Shaping a minibinder against a PemK/MazF family toxin

The target is a PemK/MazF family toxin from a type II toxin-antitoxin system in Campylobacterales, and the sequence used here may be just one domain of it.

Target sequence: MASVRWADLQRWSLVDVEFGTPKKDIEDKDCADVNTLYTYGINSNNEFSYRHMAIVLSKNLKNSNITVVPLTQTKYGDEENISRIVLDSKKYPRFLYKDTSILCDNIITIEKRVRIKKIVQKWIPLPLRRKIQKTMFHSFK

The starting design, a 74-residue minibinder: MSDSSSSNISNLLDILDILQEMFSDSDSDNIKIEVRLRFIDGSSIDIYATKDELKALLKDYPFDVTITIRPVKK

In silico complex, binder last:
Amino acid sequence: MASVRWADLQRWSLVDVEFGTPKKDIEDKDCADVNTLYTYGINSNNEFSYRHMAIVLSKNLKNSNITVVPLTQTKYGDEENISRIVLDSKKYPRFLYKDTSILCDNIITIEKRVRIKKIVQKWIPLPLRRKIQKTMFHSFK
Amino acid sequence: MSDSSSSNISNLLDILDILQEMFSDSDSDNIKIEVRLRFIDGSSIDIYATKDELKALLKDYPFDVTITIRPVKK
């Protein structure tokens, strides 16, 4: 199966991440796969679940856990949300097929070797990095 | 299974360094953040604290956790 080139993983990488299963889906599965539950954990129903892209914020990538900011499909009103950056899919056609929002008020740790399934881009463009930093600043001030 | 307590502290310190890098240095130590610790069984604890308070509270946590950081609204 395709393996991740971990040497390419760095701060500001765009990665494809399995964020886990919402609690509702676990309650609907009476047959417990205990190893799956312990591997991915349990998400609240209003948090990212399943596969999503994310941007790596950690500088120290030797740790088993790293810090990311997640992306999700753009929702109505996101363009007016000061904590979100809407990415136009026409500007990023190589990795976006629909408009996508960066959720700059949600910073999440993940276990990289378990949850990262693919490195989509080794790093994102510098103007986007600066916009993420500014948006995070406004979100947390 | 892993050495989750040292991993959690290192991850928290990385997050706090990221946040400090983004703020001006004048008030970064006084900013309170919301830290959600999500355990593998789905239970969670919300902690509202500054950087130094979080370091003190979390240095003894031995479990694998997912850490979510959000701003404190007020």

The site on the target includes a polar patch around N63 and N65, strand residues T67, I107 and T109, a helix carrying M136, F137 and F140, and a loop running through E47. The binder lays its first helix across the site and pairs its third strand, backbone to backbone, with the target's I107 and T109.

Nothing here is measured: the structures are computed, and each effect comes from comparing modelled interfaces. Every variant is made from the template, meaning the best design so far, and judged against it.

The first variant is I33L/I69K/P71Q, and predicted affinity falls sharply. In the template, all three binder residues touch the target's F140, and I69, on the third strand, also makes backbone hydrogen bonds with the target's I107. The variant has no reliable modelled pose. A charged lysine and a polar glutamine plausibly suit this greasy spot poorly, though the swaps cannot be separated.

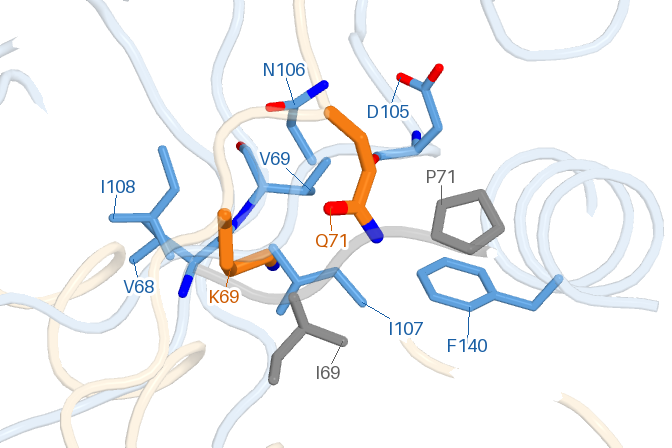
I69K and P71Q laid onto the template's pose near the target's I107 and F140, with old side chains in gray, new ones in orange and target residues in blue. Each close-up shows one of several predicted models, with close polar atoms joined by dashes; a bond that most other predictions lack is treated as absent in the text.

F23M/I69F is also predicted to be very damaging. The binder's F23, in the loop after the first helix, lies against the target's F137 and F140, and the model cannot place the variant with confidence. Both new residues are hydrophobic, so shape may be the issue: one swap removes a flat ring, and the other puts a ring where a compact branched chain was.

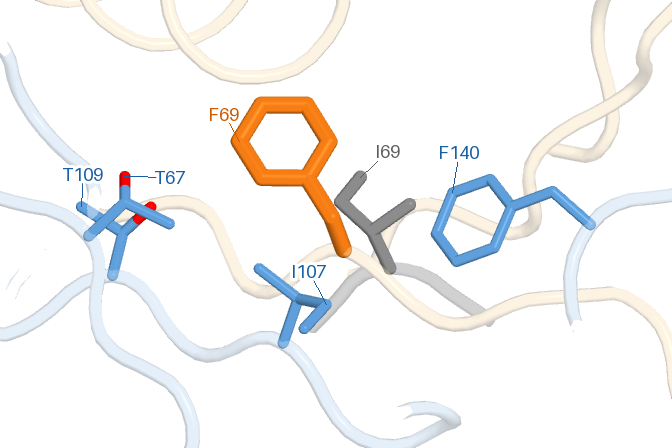
I69F beside the target's T67, I107, T109 and F140.

With I33V/P71W, predicted affinity again drops steeply. The binder's P71 normally nestles against the target's D105, S139 and F140, while I33 reaches F140 from the first strand. No convincing pose emerges. Tryptophan may be too bulky for the proline's niche, and valine may shorten the reach to F140.

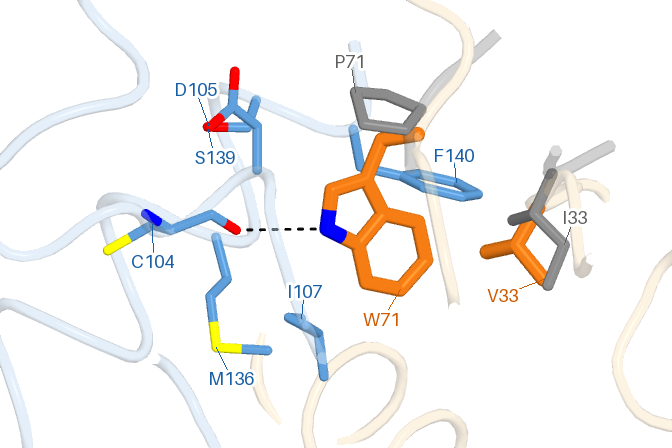
P71W and I33V near the target's D105, S139 and F140.

D14E/F23L/I40E is predicted to be damaging, though less severely. In the template, the binder's D14 hydrogen-bonds to the target's N63, and its I40 rests on the target's Y38. The variant lengthens that acid, removes the ring at 23 and puts a charge in place of a hydrophobic contact. Its pose is too uncertain to show which matters.

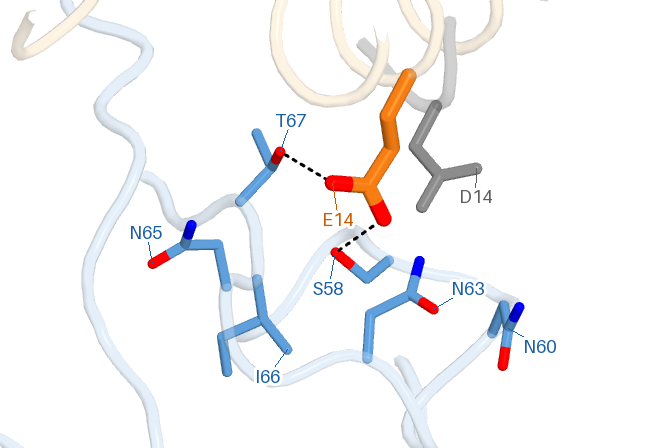
D14E among the target's S58, N63, N65 and T67.

Predicted affinity rises with I18V/D64N. On the binder's first helix, I18 touches the target's L57 and T67, and the smaller valine keeps L57 in this model. Position 64 has no steady contact before or after. Elsewhere, the binder's R38 and I40 gain hydrogen bonds to the backbone of the target's I42. A smaller side chain may let the binder settle differently, but neither swap is tested alone. Both go into the template.

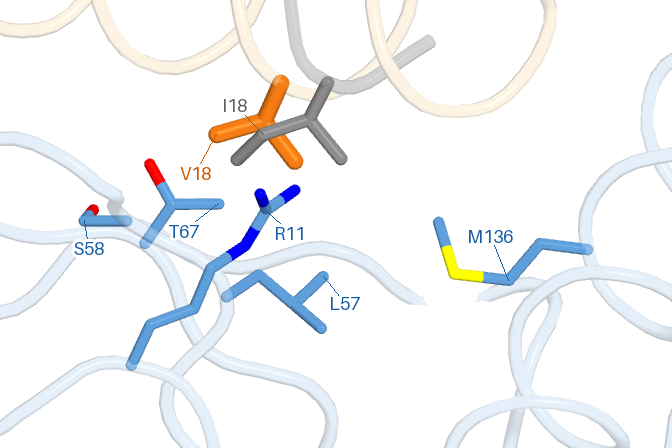
I18V near the target's L57, S58 and T67.

F23Y/R70K brings a large fall in predicted affinity. The binder's F23 sits on the target's phenylalanines and its R70 lies against the target's N106, but the variant has no dependable pose. The changes look conservative, yet tyrosine adds a hydroxyl near a hydrophobic patch, and lysine lacks arginine's broad, flat tip. Either could be costly.

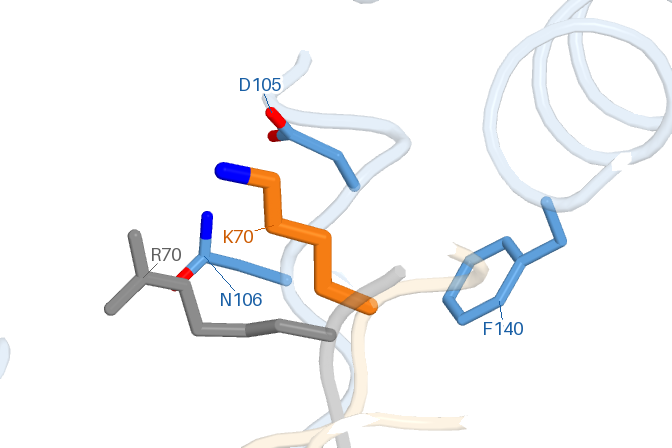
R70K laid onto the template's pose beside the target's D105, N106 and F140.

The pair M22I/R36H is predicted to be advantageous. At binder position 22, isoleucine keeps methionine's contact with the target's M136. On the first strand, R36 only grazes the target's N46, whereas histidine hydrogen-bonds to the target's S44 and rests against E47. The binder's E21 gains a hydrogen bond to the target's Q133 but loses a salt bridge to K59, and I40 gives up its backbone bond. The shorter histidine may fit the target loop better, although the credit belongs to the pair, and both are kept.

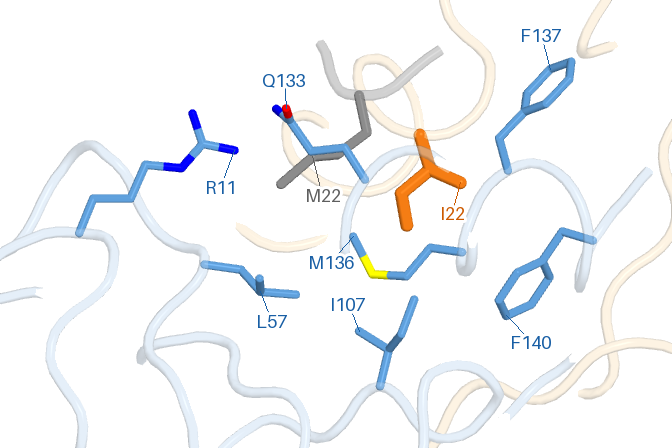
M22I near the target's Q133, M136, F137 and F140.

I31V/V65P is predicted to be tolerated, with essentially no change. These binder loop positions only brush the target's F140 and T109, respectively, before and after. The binder's I22 picks up a contact with F140, to no evident benefit. Such marginal positions seem to have some latitude, and the template stays as it is.

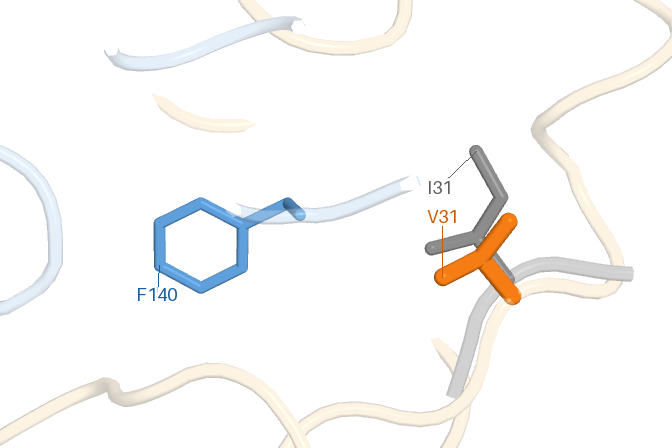
I31V beside the target's F140.

For S24G/I69L, predicted affinity falls a long way. Glycine loses the faint touch that the binder's S24 makes on the target's F137. Leucine at 69 keeps both the backbone pairing with the target's I107 and the contact with F140, so the contacts explain little. Isoleucine's branching near the backbone favors strands, and glycine loosens loops, so the cost may lie in how well the binder holds its shape.

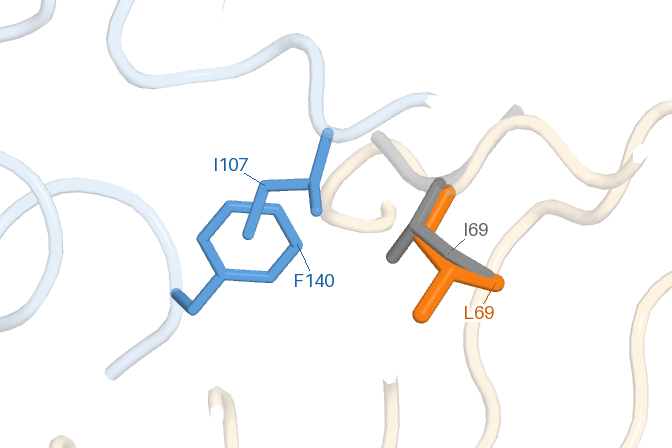
I69L against the target's I107 and F140.

V18L/R38N is predicted to be strongly damaging. In the current template, the binder's V18 touches the target's L57 and T67, while leucine touches only L57. The binder's R38 hydrogen-bonds to the target's N43 and the backbone of I42, and forms a salt bridge with E47, despite lying near the target's positive R115. Asparagine bonds to the backbone of I42 and S44, but loses the N43 bond and the salt bridge. That lost charge pairing is a plausible cause, even as the binder's I22 gains a contact with the target's F137.

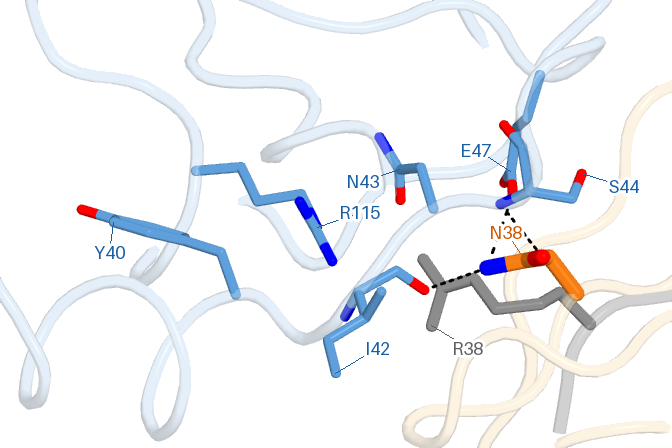
R38N beside the target's I42, N43, S44, E47 and R115.

Next comes S10T/T68P, for which predicted affinity drops heavily. The binder's S10 makes a backbone hydrogen bond with the target's N63, and T68 has only glancing contacts. The model finds no trustworthy pose for the variant. T68 does sit between I67 and I69, the binder residues that pair with the target's strand, and a proline there could distort that pairing.

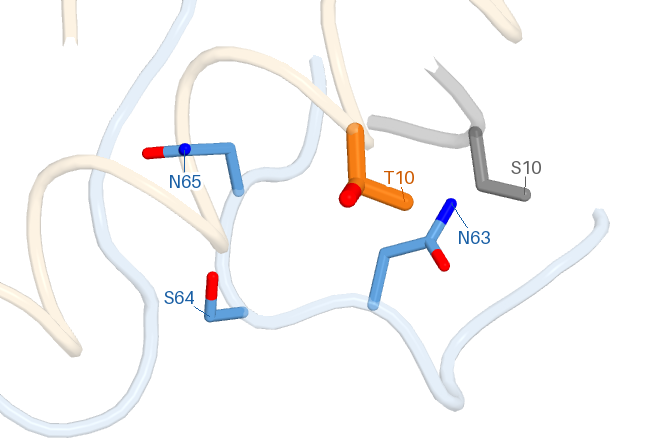
S10T laid onto the template's pose near the target's N63, S64 and N65.

A large predicted loss also follows I22F/R38E/P71V. The template's I22 touches the target's M136, its R38 pairs with E47, and its P71 sits by F140. With no credible pose, the new contacts are unknown. Glutamate at 38 would face the target's E47 with a like charge, but the added bulk at 22 and the missing proline could matter too.

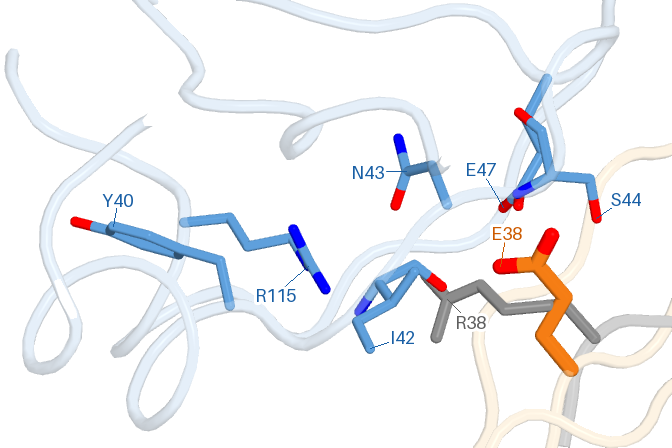
R38E laid onto the template's pose near the target's N43, E47 and R115.

N11S/S28L/I33L raises predicted affinity. The binder's N11 leans on the target's N63, whereas serine hydrogen-bonds to N65 and touches T109. Position 28 has no steady contact either way, and leucine at 33 still meets the target's F140. Along the first helix, D17 gains a salt bridge to the target's K59, E21 touches that same lysine, and L19 reaches the target's I107. The small serine may help the helix seat itself, though its effect is not isolated. All three swaps join the template. I33L was also in the first variant, which suggests that its companions caused the drop there.

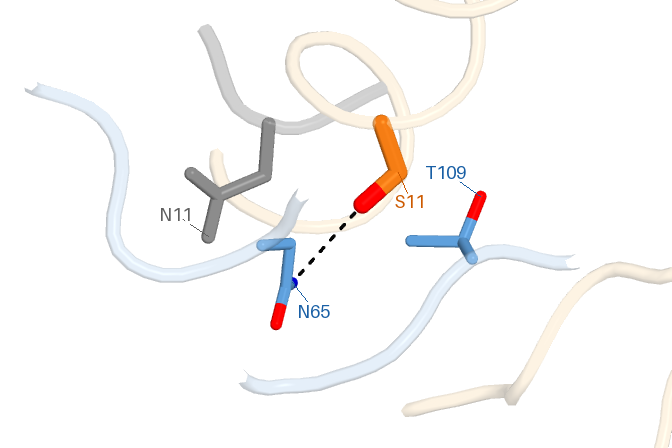
N11S by the target's N65 and T109, with the previous binder laid onto the new pose.

Under R38F/D41E/P71T, predicted affinity declines steeply. Phenylalanine at 38 lies on the target's S44, N46 and E47 but cannot make arginine's hydrogen bonds or salt bridge. Binder position 41 stays peripheral. Threonine at 71 bonds to the backbone of the target's S139 and keeps F140, while losing D105. Some contacts appear elsewhere, but the binder's I15 and L19 both leave the target's I107. The missing polar network at 38 is a likely contributor.

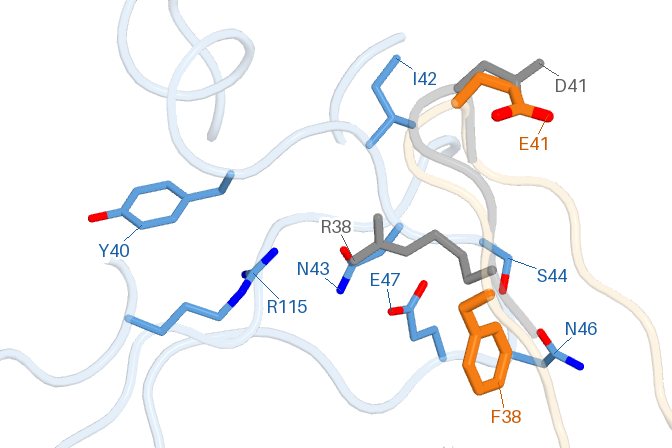
R38F and D41E near the target's I42, N43, S44, N46 and E47.

F23W/K74Q is predicted to do substantial damage. Tryptophan touches the same target residues as phenylalanine, F137, F140 and K141, while glutamine loses the hydrogen bond from the binder's K74 to the K141 backbone. Despite a few gains elsewhere, the binder's L33 leaves the target's F140, I22 leaves Q133, and E21 loses its close contact with K59. The larger ring may displace its neighbors, although the lost lysine bond could also count.

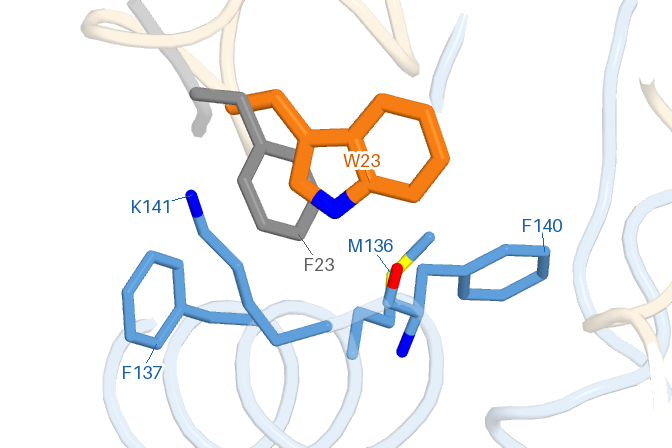
F23W against the target's F137, F140 and K141.

With S11T/D41I/P71L, predicted affinity is much lower. Threonine at 11 keeps serine's bond to the target's N65, and isoleucine at 41 finds the target's Y38. Leucine at 71, however, touches the target's I107 in place of D105, S139 and F140. The binder's S7 also loses its bond to N65, and L19 and F23 each lose a contact. Proline's compact ring may fill its niche in a way leucine cannot.

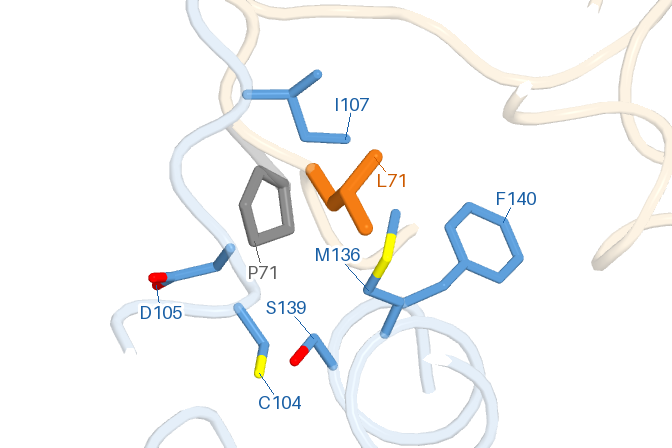
P71L near the target's D105, I107, S139 and F140.

S10Y/D14N is predicted to be highly damaging. The binder's S10 just brushes the target's N63, and tyrosine finds no steady partner. D14 by now hydrogen-bonds to the target's S58 and T67, including the T67 backbone, and asparagine keeps only the side-chain bonds. The S7 bond to the target's N65 and the D17 salt bridge to K59 disappear as well. Aspartate offers two acceptor oxygens to asparagine's one, which may help anchor the helix, though the tyrosine could share the blame.

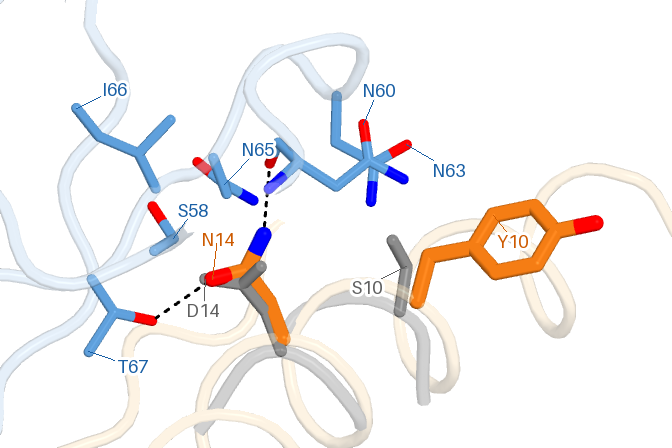
D14N and S10Y near the target's S58, N63, N65 and T67.

The best design overall carries N11S/I18V/M22I/S28L/I33L/R36H/D64N. Its predicted affinity is far above that of the starting design, and its interface is modelled with confidence.

Final sequence: MSDSSSSNISSLLDILDVLQEIFSDSDLDNIKLEVHLRFIDGSSIDIYATKDELKALLKDYPFNVTITIRPVKK

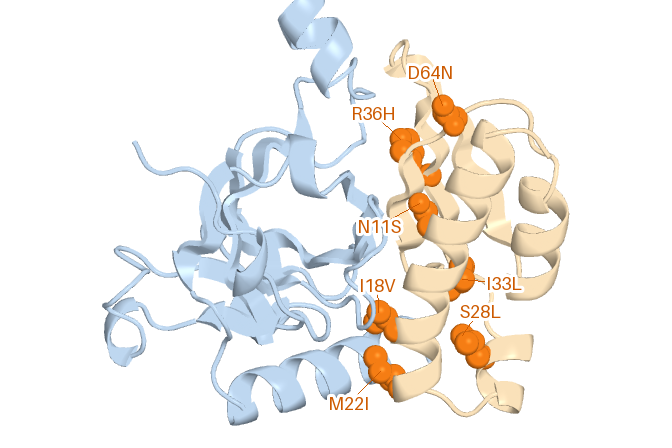
The final complex, with the target in pale blue, the binder in pale orange and side chains that differ from the start as orange spheres.

So what does this target want? Every variant combines swaps, so preferences at single positions are inferences. The predictions favor a closely fitted hydrophobic center, with binder residues I15, V18, L19 and I22 covering the target's L57, T67, I107 and M136, and F23, L33, I69 and P71 gathered around its F140. They also favor an intact third strand, with the binder's I67 and I69 paired to the target's T109 and I107, and R70 bonded to its N106.

Around that center, the predictions favor specific polar partners. These are serines at binder positions 7 and 11 for the target's N65, aspartate at 14 for S58 and T67, acids at 17 and 21 for K59, histidine at 36 for S44, and arginine at 38 for E47 and its loop.

The swaps to avoid, on these predictions, are a proline within the pairing strand, loss of the charge at 14 or 38, and replacement of F23, I69 or P71. Every variant that changes one of those last three has lower predicted affinity, even when the new side chain is a close chemical relative.